# A nanobody interface on the ether degradation protein EthD

The nanobody covered a partly helical surface of EthD, an ethyl tert-butyl ether degradation protein from Pseudomonadota, where nonpolar side chains lay among glutamates beside a loop. All structures and binding outcomes described here were computed rather than measured.

Target sequence: MFIRCAFFQGNVKPGMEDAFNRYIRDNLVPLWTRFPGAQEVRVLRQVESDVADPHFGMVLSVRYPSREAIEIALASEVRMKSKEVSKDMIAMFDGTVFHTVFSADEYALPTD

Starting nanobody sequence: EVQLVESGGGLVQAGGSLRLSCVASGIIIRGRLMAWYRQPPGNERDWVATILNDVTAYADSVKGRFTVSRDNAKNTLYLQMNSLEPEDTATYYCWDKKADIWGQGTLVTVSS

Here is the predicted structure of the unmutated complex.
């Protein structure tokens, strides 16, 4: 399986944390959850780290069954709309956004 | 020069079936991300289905009724449309992502 992440390296602008979170919940999650072929969408917030840097104000994680499914999702109209809608989210953020695709292996926990 | 030519549209009664063809020239369609869109009368163009290699994706409104496929030997993209409904009435277009080109469209009319 494959997981595509958007890493928001940096911080939400001071005093904008509630607006940022509401904007994501109300305007972006409804789009991200409609990406073709997506199997799971997670919106992650950093609560702690054992290093000071990098800091991630948010990570978007989307799981797909294949790399082809990712390419189909990236070419979709809903993805193009999400990029346009994201401009207002990014305006509340001080930092950089980059994307990484992981191959992932899942392992069952022992049931003894 | 690159061309996509759709065919196979026509008048069909509700519950019927049609197969659309999109013949490509000037490109070899193997391994390319290609899609079907449709434009209902007086409305904007809507995404229908996408294919990349053996991976396909569908708009919710057509899942289970429409199947996108290709024949690489004939350089042709297909859309099999089953259980047609009047709401499927539209001009259908094929699209190639890499060349960013559209065909001229083929009209499908579904009567009740």
């Amino acid at each position: 399986m494959f997981i595509r992440c958007a890493f928001f390296q940096g911080n939400v602008k001071p005093g904008m944390e509630d607006a940022f979170n509401r904007y994501i919940r109300d305007n972006l999650v409804p789009l991200w959850t409609r990406f073709p072929g997506a199997q799971e969408v997670r919106v992650l917030r950093q609560v702690e780290s054992d290093v000071a840097d990098p800091h991630f104000g948010m990570v978007l994680s989307v799981r797909y069954p294949s790399r082809e499914a990712i390419e189909i999702a990236l070419a979709s109209e809903v993805r193009m709309k999400s990029k346009e809608v994201s401009k207002d989210m990014i305006a509340m953020f001080d930092g950089t956004v980059f994307h990484t695709v992981f191959s992932a292996d899942e392992y069952a926990l022992p049931t003894d | 020069e690159v061309q996509l030519v759709e065919s196979g549209g026509g008048l069909v009664q509700a519950g019927g079936s049609l197969r659309l063809s999109c013949v490509a020239s000037g490109i070899i369609i193997r391994g390319r991300l290609m899609a079907w869109y449709r434009q209902p009368p007086g409305n904007e163009r809507d995404w229908v289905a996408t294919i990349l290699n053996d991976v396909t994706a569908y708009a919710d409104s057509v899942k289970g009724r429409f199947t996108v496929s290709r024949d690489n030997a004939k350089n042709t993209l297909y859309l099999q449309m089953n259980s047609l409904e009047p709401e499927d009435t539209a001009t259908y277009y094929c699209w190639d992502k890499k060349a960013d080109i559209w065909g001229q469209g083929t009209l499908v009319t579904v009567s009740s």

Numbering runs sequentially along each chain and follows no antibody scheme. Initially, the binder's CDR2 residues Thr50, Leu52, Asn53 and Val55 together covered target Glu68, Ala69, Glu71 and Ile72. Leu33 of CDR1 and Lys97 of CDR3 reached target Ala75, while framework Tyr37 and Trp47 rested on target Glu77 and Pro36, respectively.

(1) The V55L edit in CDR2 was predicted to hurt binding greatly. Val55 had lain against target Glu68, Ala69 and Ile72, but with the longer leucine the binder could not be placed reliably. The contacts did not explain why so conservative an edit was costly in this background.

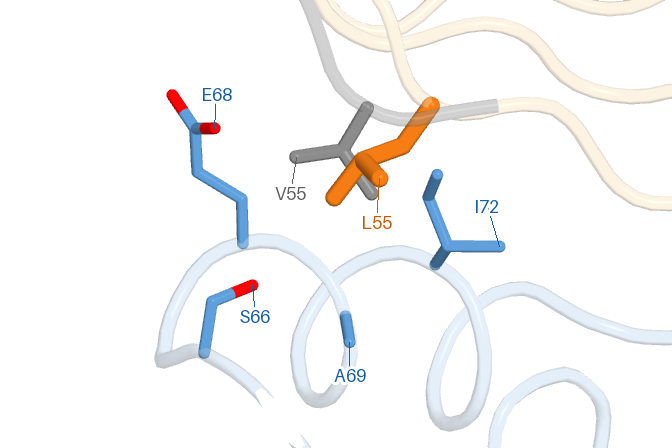
V55L, with the old side chain in gray, the new one in orange, and target Ser66, Glu68, Ala69 and Ile72 in blue. These views use one predicted model apiece and draw its polar contacts as dashes; the description keeps to bonds found in a majority of the models.

(2) Introduced into CDR2, I51T improved the predicted affinity. Both isoleucine and the smaller, more polar threonine only grazed target Ile72, so any benefit was probably indirect, perhaps arising through loop conformation. This design became the running best.

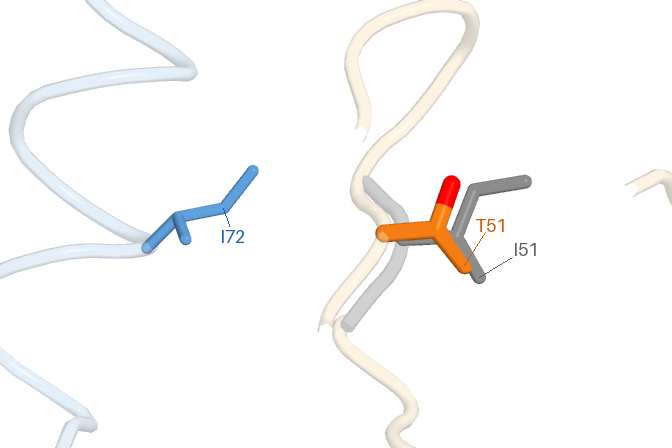
I51T beside target Ile72.

(3) With L52Y+V55P in CDR2, the modelled hold on the target was much looser. Both original residues had contacted target Glu68 and Ile72, and Leu52 also Glu71, but the variant had no dependable binding mode. Tyrosine's bulk or proline's backbone constraint could have been responsible.

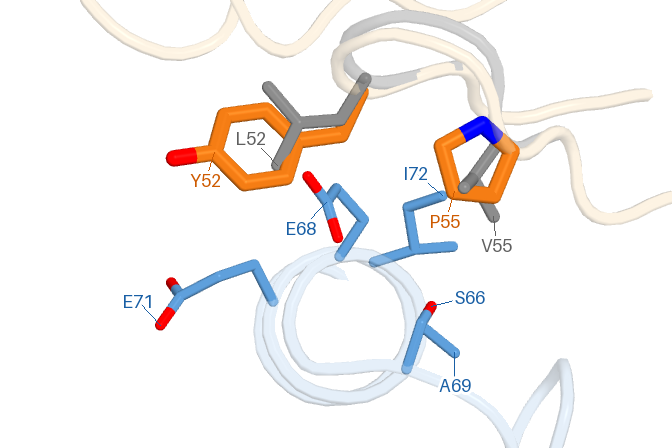
L52Y+V55P laid onto the earlier design's pose, near target Glu68, Ala69, Glu71 and Ile72.

(4) For L33I in CDR1, the computed consequence for complex formation was a loss. Isoleucine kept leucine's contacts with target Glu71 and Ala75 but gave up Ile72, suggesting that branching nearer the backbone fitted less well. Binder Asn53 also lost its hydrogen bond to target Glu68, although binder Ala57 gained contact with target Pro36.

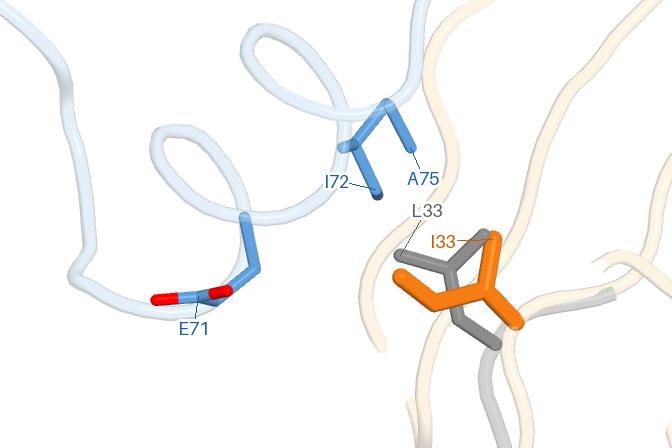
L33I with target Glu71, Ile72 and Ala75.

(5) The CDR2 edits T50P+V55T hurt predicted binding. Pro50 added target Pro36 to the existing Ile72 contact, and Thr55 kept valine's contacts while hydrogen bonding to target Glu68. Binder Trp47 gained a hydrogen bond to the target's Arg34 backbone, and binder Ala57 and Trp102 met target Pro36 and Glu77, respectively. These additions did not explain the decline, though partly burying a hydroxyl may have carried a cost.

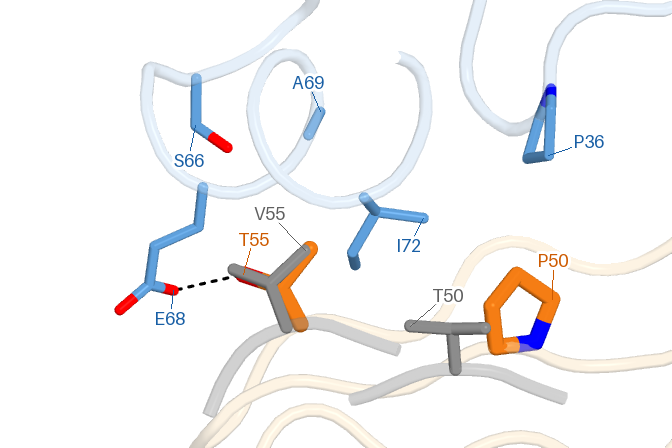
T50P+V55T with target Pro36, Glu68 and Ile72.

(6) Placed in CDR2, T51F+A57F severely compromised the predicted affinity. Thr51 had only brushed target Ile72, and Ala57 had been similarly marginal to target Pro36, Gly37 and Ile72. With both large rings present, no reliable complex emerged, and their effects could not be separated.

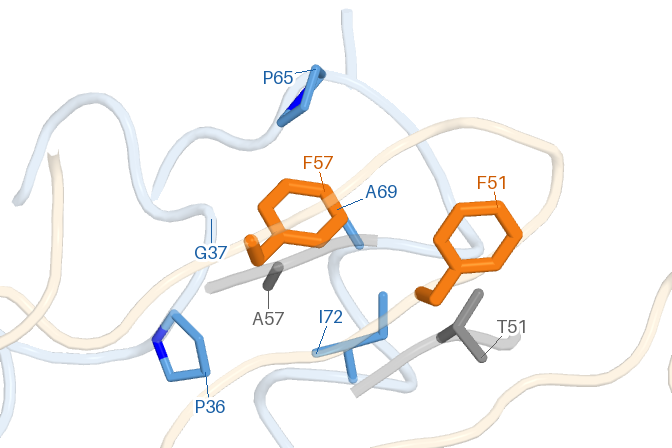
T51F+A57F with target Pro36, Gly37, Pro65, Ala69 and Ile72.

(7) With T50P+A57F in CDR2, the modelled hold was much tighter. Where alanine had scarcely reached the target, Phe57 lay against its Pro36, Gly37, Pro65, Ala69 and Ile72, a largely nonpolar patch that plausibly suited an aromatic ring. Pro50 again added target Pro36. Framework Tyr37 and Trp47 gained hydrogen bonds to the backbones of target Glu77 and Arg34, respectively, and binder Glu44 formed a salt bridge with target Lys81. Both edits joined I51T in the running best.

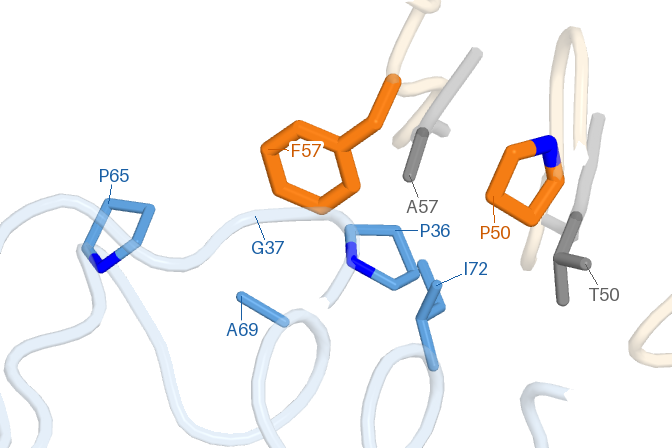
T50P+A57F with target Pro36, Gly37, Pro65, Ala69 and Ile72.

(8) V55F brought a large predicted loss in complex formation. The ring retained valine's contact with target Glu68 but exchanged Ile72 for Ser66, and binder Asn53 lost its hydrogen bond to Glu68. Phenylalanine appeared too bulky to sit against the helix from this CDR2 position.

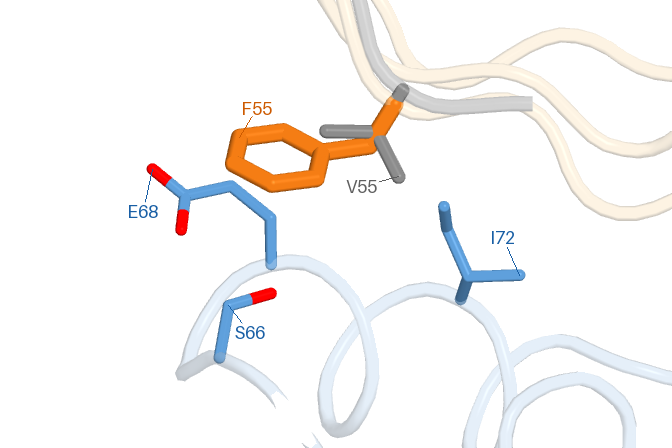
V55F with target Ser66, Glu68 and Ile72.

(9) The F57A reversion was predicted to hurt binding greatly. Removing the ring that spanned the target's loops and its helical Ala69 and Ile72 left no credible placement for the binder. This isolated Phe57 as important to the running best and showed that Pro50 did not suffice without it.

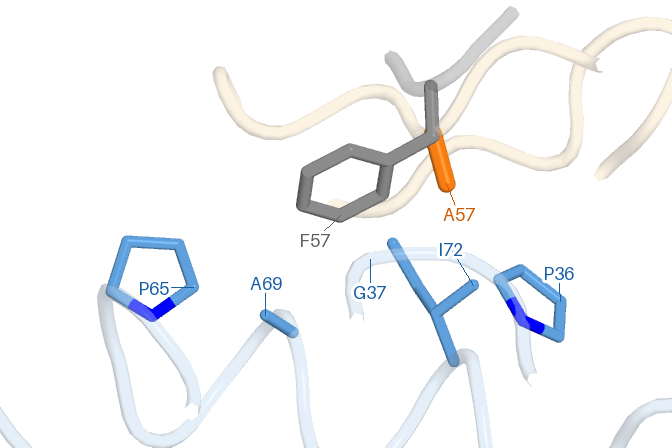
F57A with target Pro36, Gly37, Pro65, Ala69 and Ile72.

(10) Introduced together, N53Y+K97I sharply reduced the expected affinity. Asn53 in CDR2 had hydrogen bonded to target Glu68, and Lys97 in CDR3 had rested on target Ala75. The new complex was too uncertain to interpret, but losing either the small amide or a positive charge near an acidic surface could have mattered.

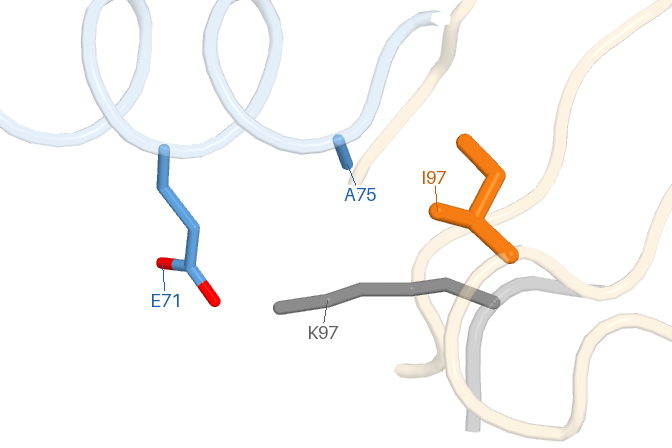
K97I laid onto the earlier design's pose, near target Glu71 and Ala75.

(11) After L33Y+N53Q, the computed hold was far looser. Leu33 had covered target Glu71, Ile72 and Ala75, while Asn53 had bonded to target Glu68. Both replacements were larger and may have crowded the helix, although no trustworthy structure was available to confirm this.

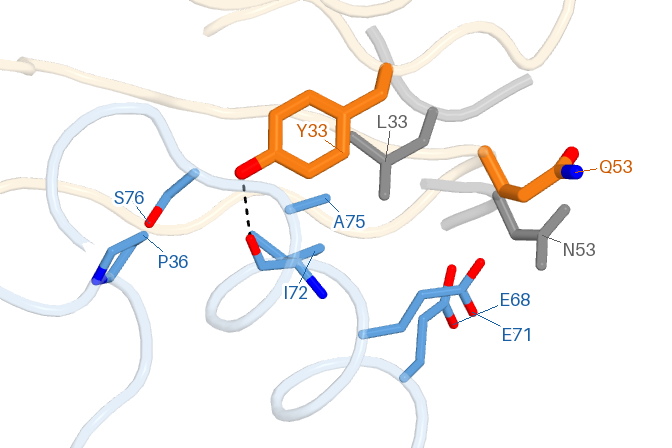
L33Y+N53Q with target Pro36, Glu68, Glu71, Ile72 and Ala75.

(12) For L33I+N53R, the predicted consequence for complex formation was a large loss. Arg53 replaced the hydrogen bond to target Glu68 with a salt bridge, but Ile33 retained only target Glu71, and binder Val55 also parted from target Ile72. The charge pair apparently could not offset the lost nonpolar packing.

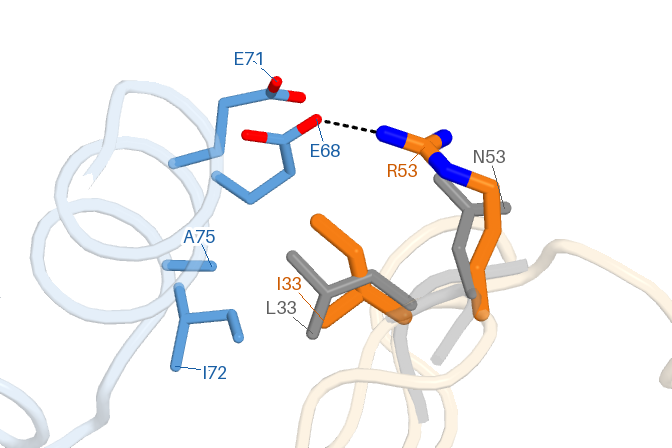
L33I+N53R with target Glu68, Glu71, Ile72 and Ala75.

(13) The V55L+K98E edits helped predicted binding. Leu55 kept valine's contacts with target Glu68 and Ile72 and added Ala69, whereas position 98 in CDR3 made no persistent target contact with either charge. Leucine had been very unfavorable in design 1, so the intervening CDR2 edits may have let it fit, or K98E may have contributed indirectly. Neither edit could be credited alone, and both entered the running best.

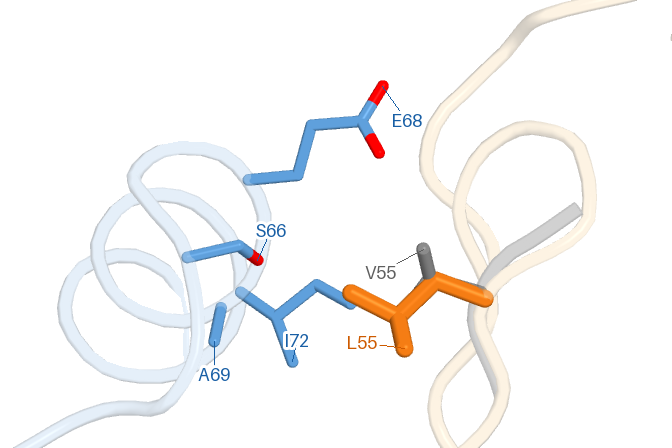
V55L with target Ser66, Glu68, Ala69 and Ile72.

(14) Introduced into CDR3, W95Y greatly compromised the computed affinity. Trp95 had leaned on target Ala75, and the tyrosine variant could not be positioned with confidence. That contact alone hardly explained the effect, and the larger indole may also have supported neighboring binder residues.

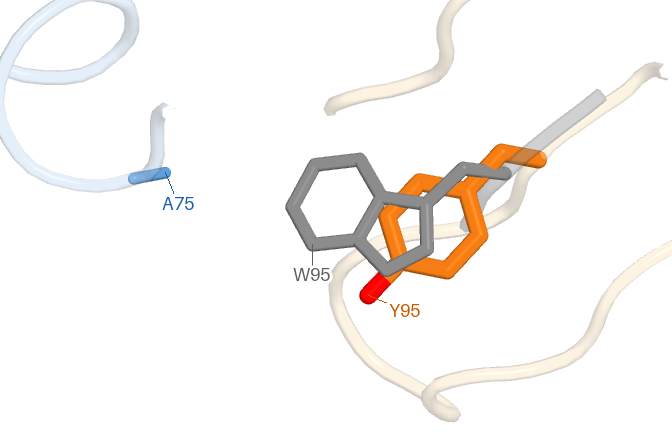
W95Y beside target Ala75.

(15) With P50K+L52V in CDR2, the predicted hold was much looser. Pro50 had bridged target Pro36 and Ile72, and Leu52 had covered target Glu68, Glu71 and Ile72. No convincing complex remained, possibly because lysine brought charge onto a nonpolar patch or because valine lacked leucine's reach.

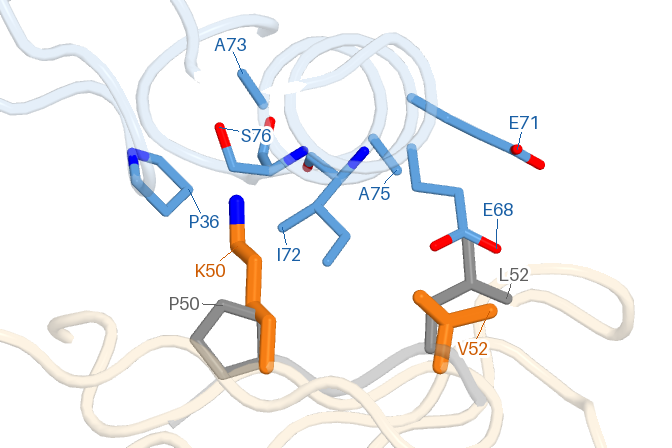
P50K+L52V laid onto the earlier design's pose, near target Pro36, Glu68, Glu71 and Ile72.

(16) L52N+K97F produced a large loss in modelled complex formation. The edits put a polar amide where leucine had met target Ile72 and a rigid ring where flexible lysine had met target Ala75. Either might have disrupted packing, but the binder's position was unresolved.

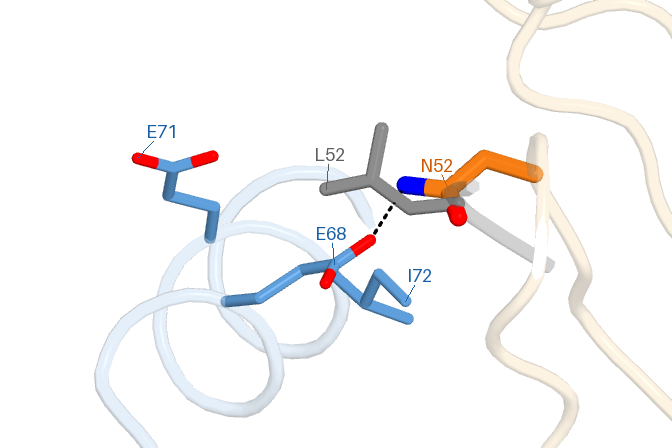
L52N with target Glu68, Glu71 and Ile72.

(17) The D54S edit was approximately neutral for predicted binding. Neither aspartate nor serine engaged the target consistently, which may explain the tolerance of this CDR2 position. The running best retained Asp54.

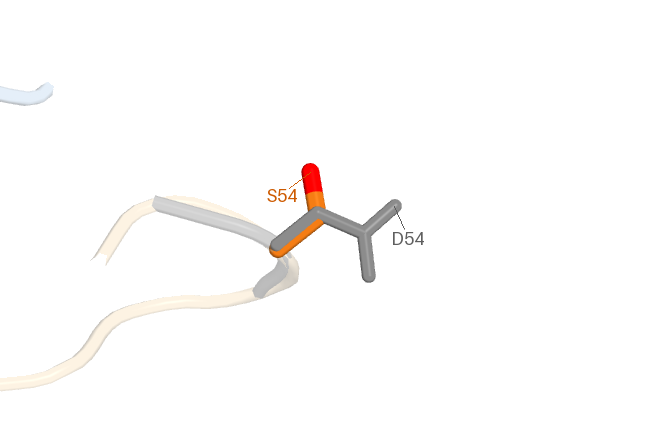
D54S, with no target residue close enough to be drawn.

(18) Introduced into CDR1 and CDR2, L33Y+L52W severely lowered the predicted affinity. Both leucines had fitted against target Glu71 and Ile72, and their aromatic replacements yielded no reliable arrangement. Excess bulk at one or both positions was a plausible cause.

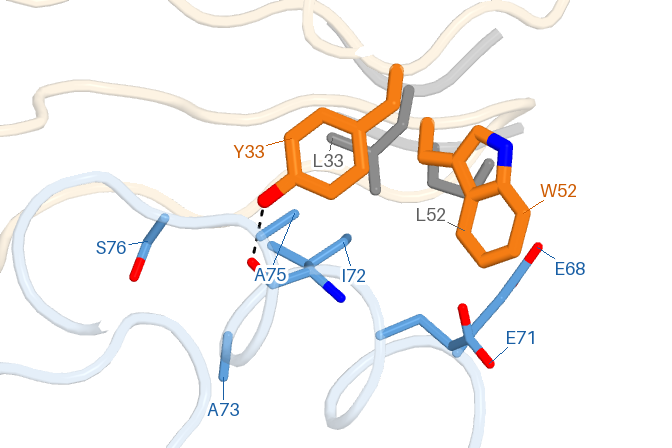
L33Y+L52W with target Glu68, Glu71, Ile72 and Ala75.

The overall best was design 13, which carried T50P+I51T+V55L+A57F+K98E. Its interface was modelled with confidence, and its predicted binding was far better than that of the starting nanobody.

Final sequence: EVQLVESGGGLVQAGGSLRLSCVASGIIIRGRLMAWYRQPPGNERDWVAPTLNDLTFYADSVKGRFTVSRDNAKNTLYLQMNSLEPEDTATYYCWDKEADIWGQGTLVTVSS

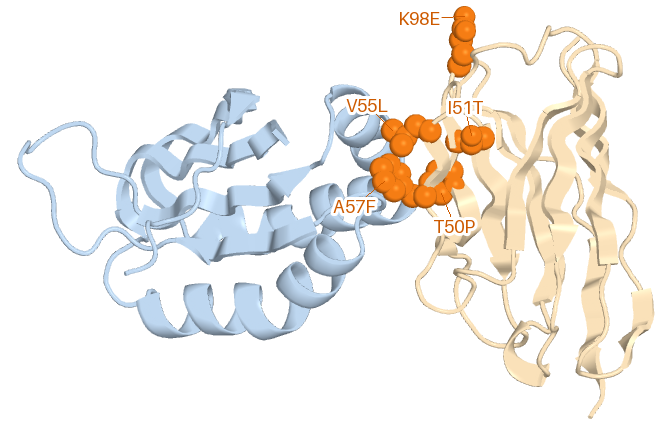
The final complex, with the target in pale blue, the binder in pale orange, and side chains differing from the start as orange spheres.

Taken together, the predictions favored a binder that surrounded target Ile72 with closely fitting nonpolar side chains: leucines at 33, 52 and 55, proline at 50 and phenylalanine at 57. Among the new contacts, those of Phe57 had the clearest support, its ring linking the helix to target Pro36, Gly37 and Pro65. Binder Thr51 helped with little direct contact, whereas the benefits of Pro50, Leu55 and Glu98 were never isolated.

Around this core, the favored binder kept Asn53 hydrogen bonded to target Glu68, and Trp95 and Lys97 against target Ala75. Its framework supplied aromatic packing through Tyr37, Trp47 and Trp102, and salt bridges from Glu44, Arg45 and Asp46 to target Lys81, Glu77 and Arg34, respectively.

The predictions argued against smaller side chains at binder positions 57 and 95, and against isoleucine at 33 or phenylalanine at 55, both of which surrendered target Ile72. Aromatic residues at 33 or 52, shorter residues at 52, lysine at 50 and replacements of Asn53 or Lys97 were also disfavored, though only tested in combinations. Added hydrogen bonds or salt bridges did not by themselves ensure better predicted binding, which appeared to depend more on preserving the nonpolar fit around target Ile72.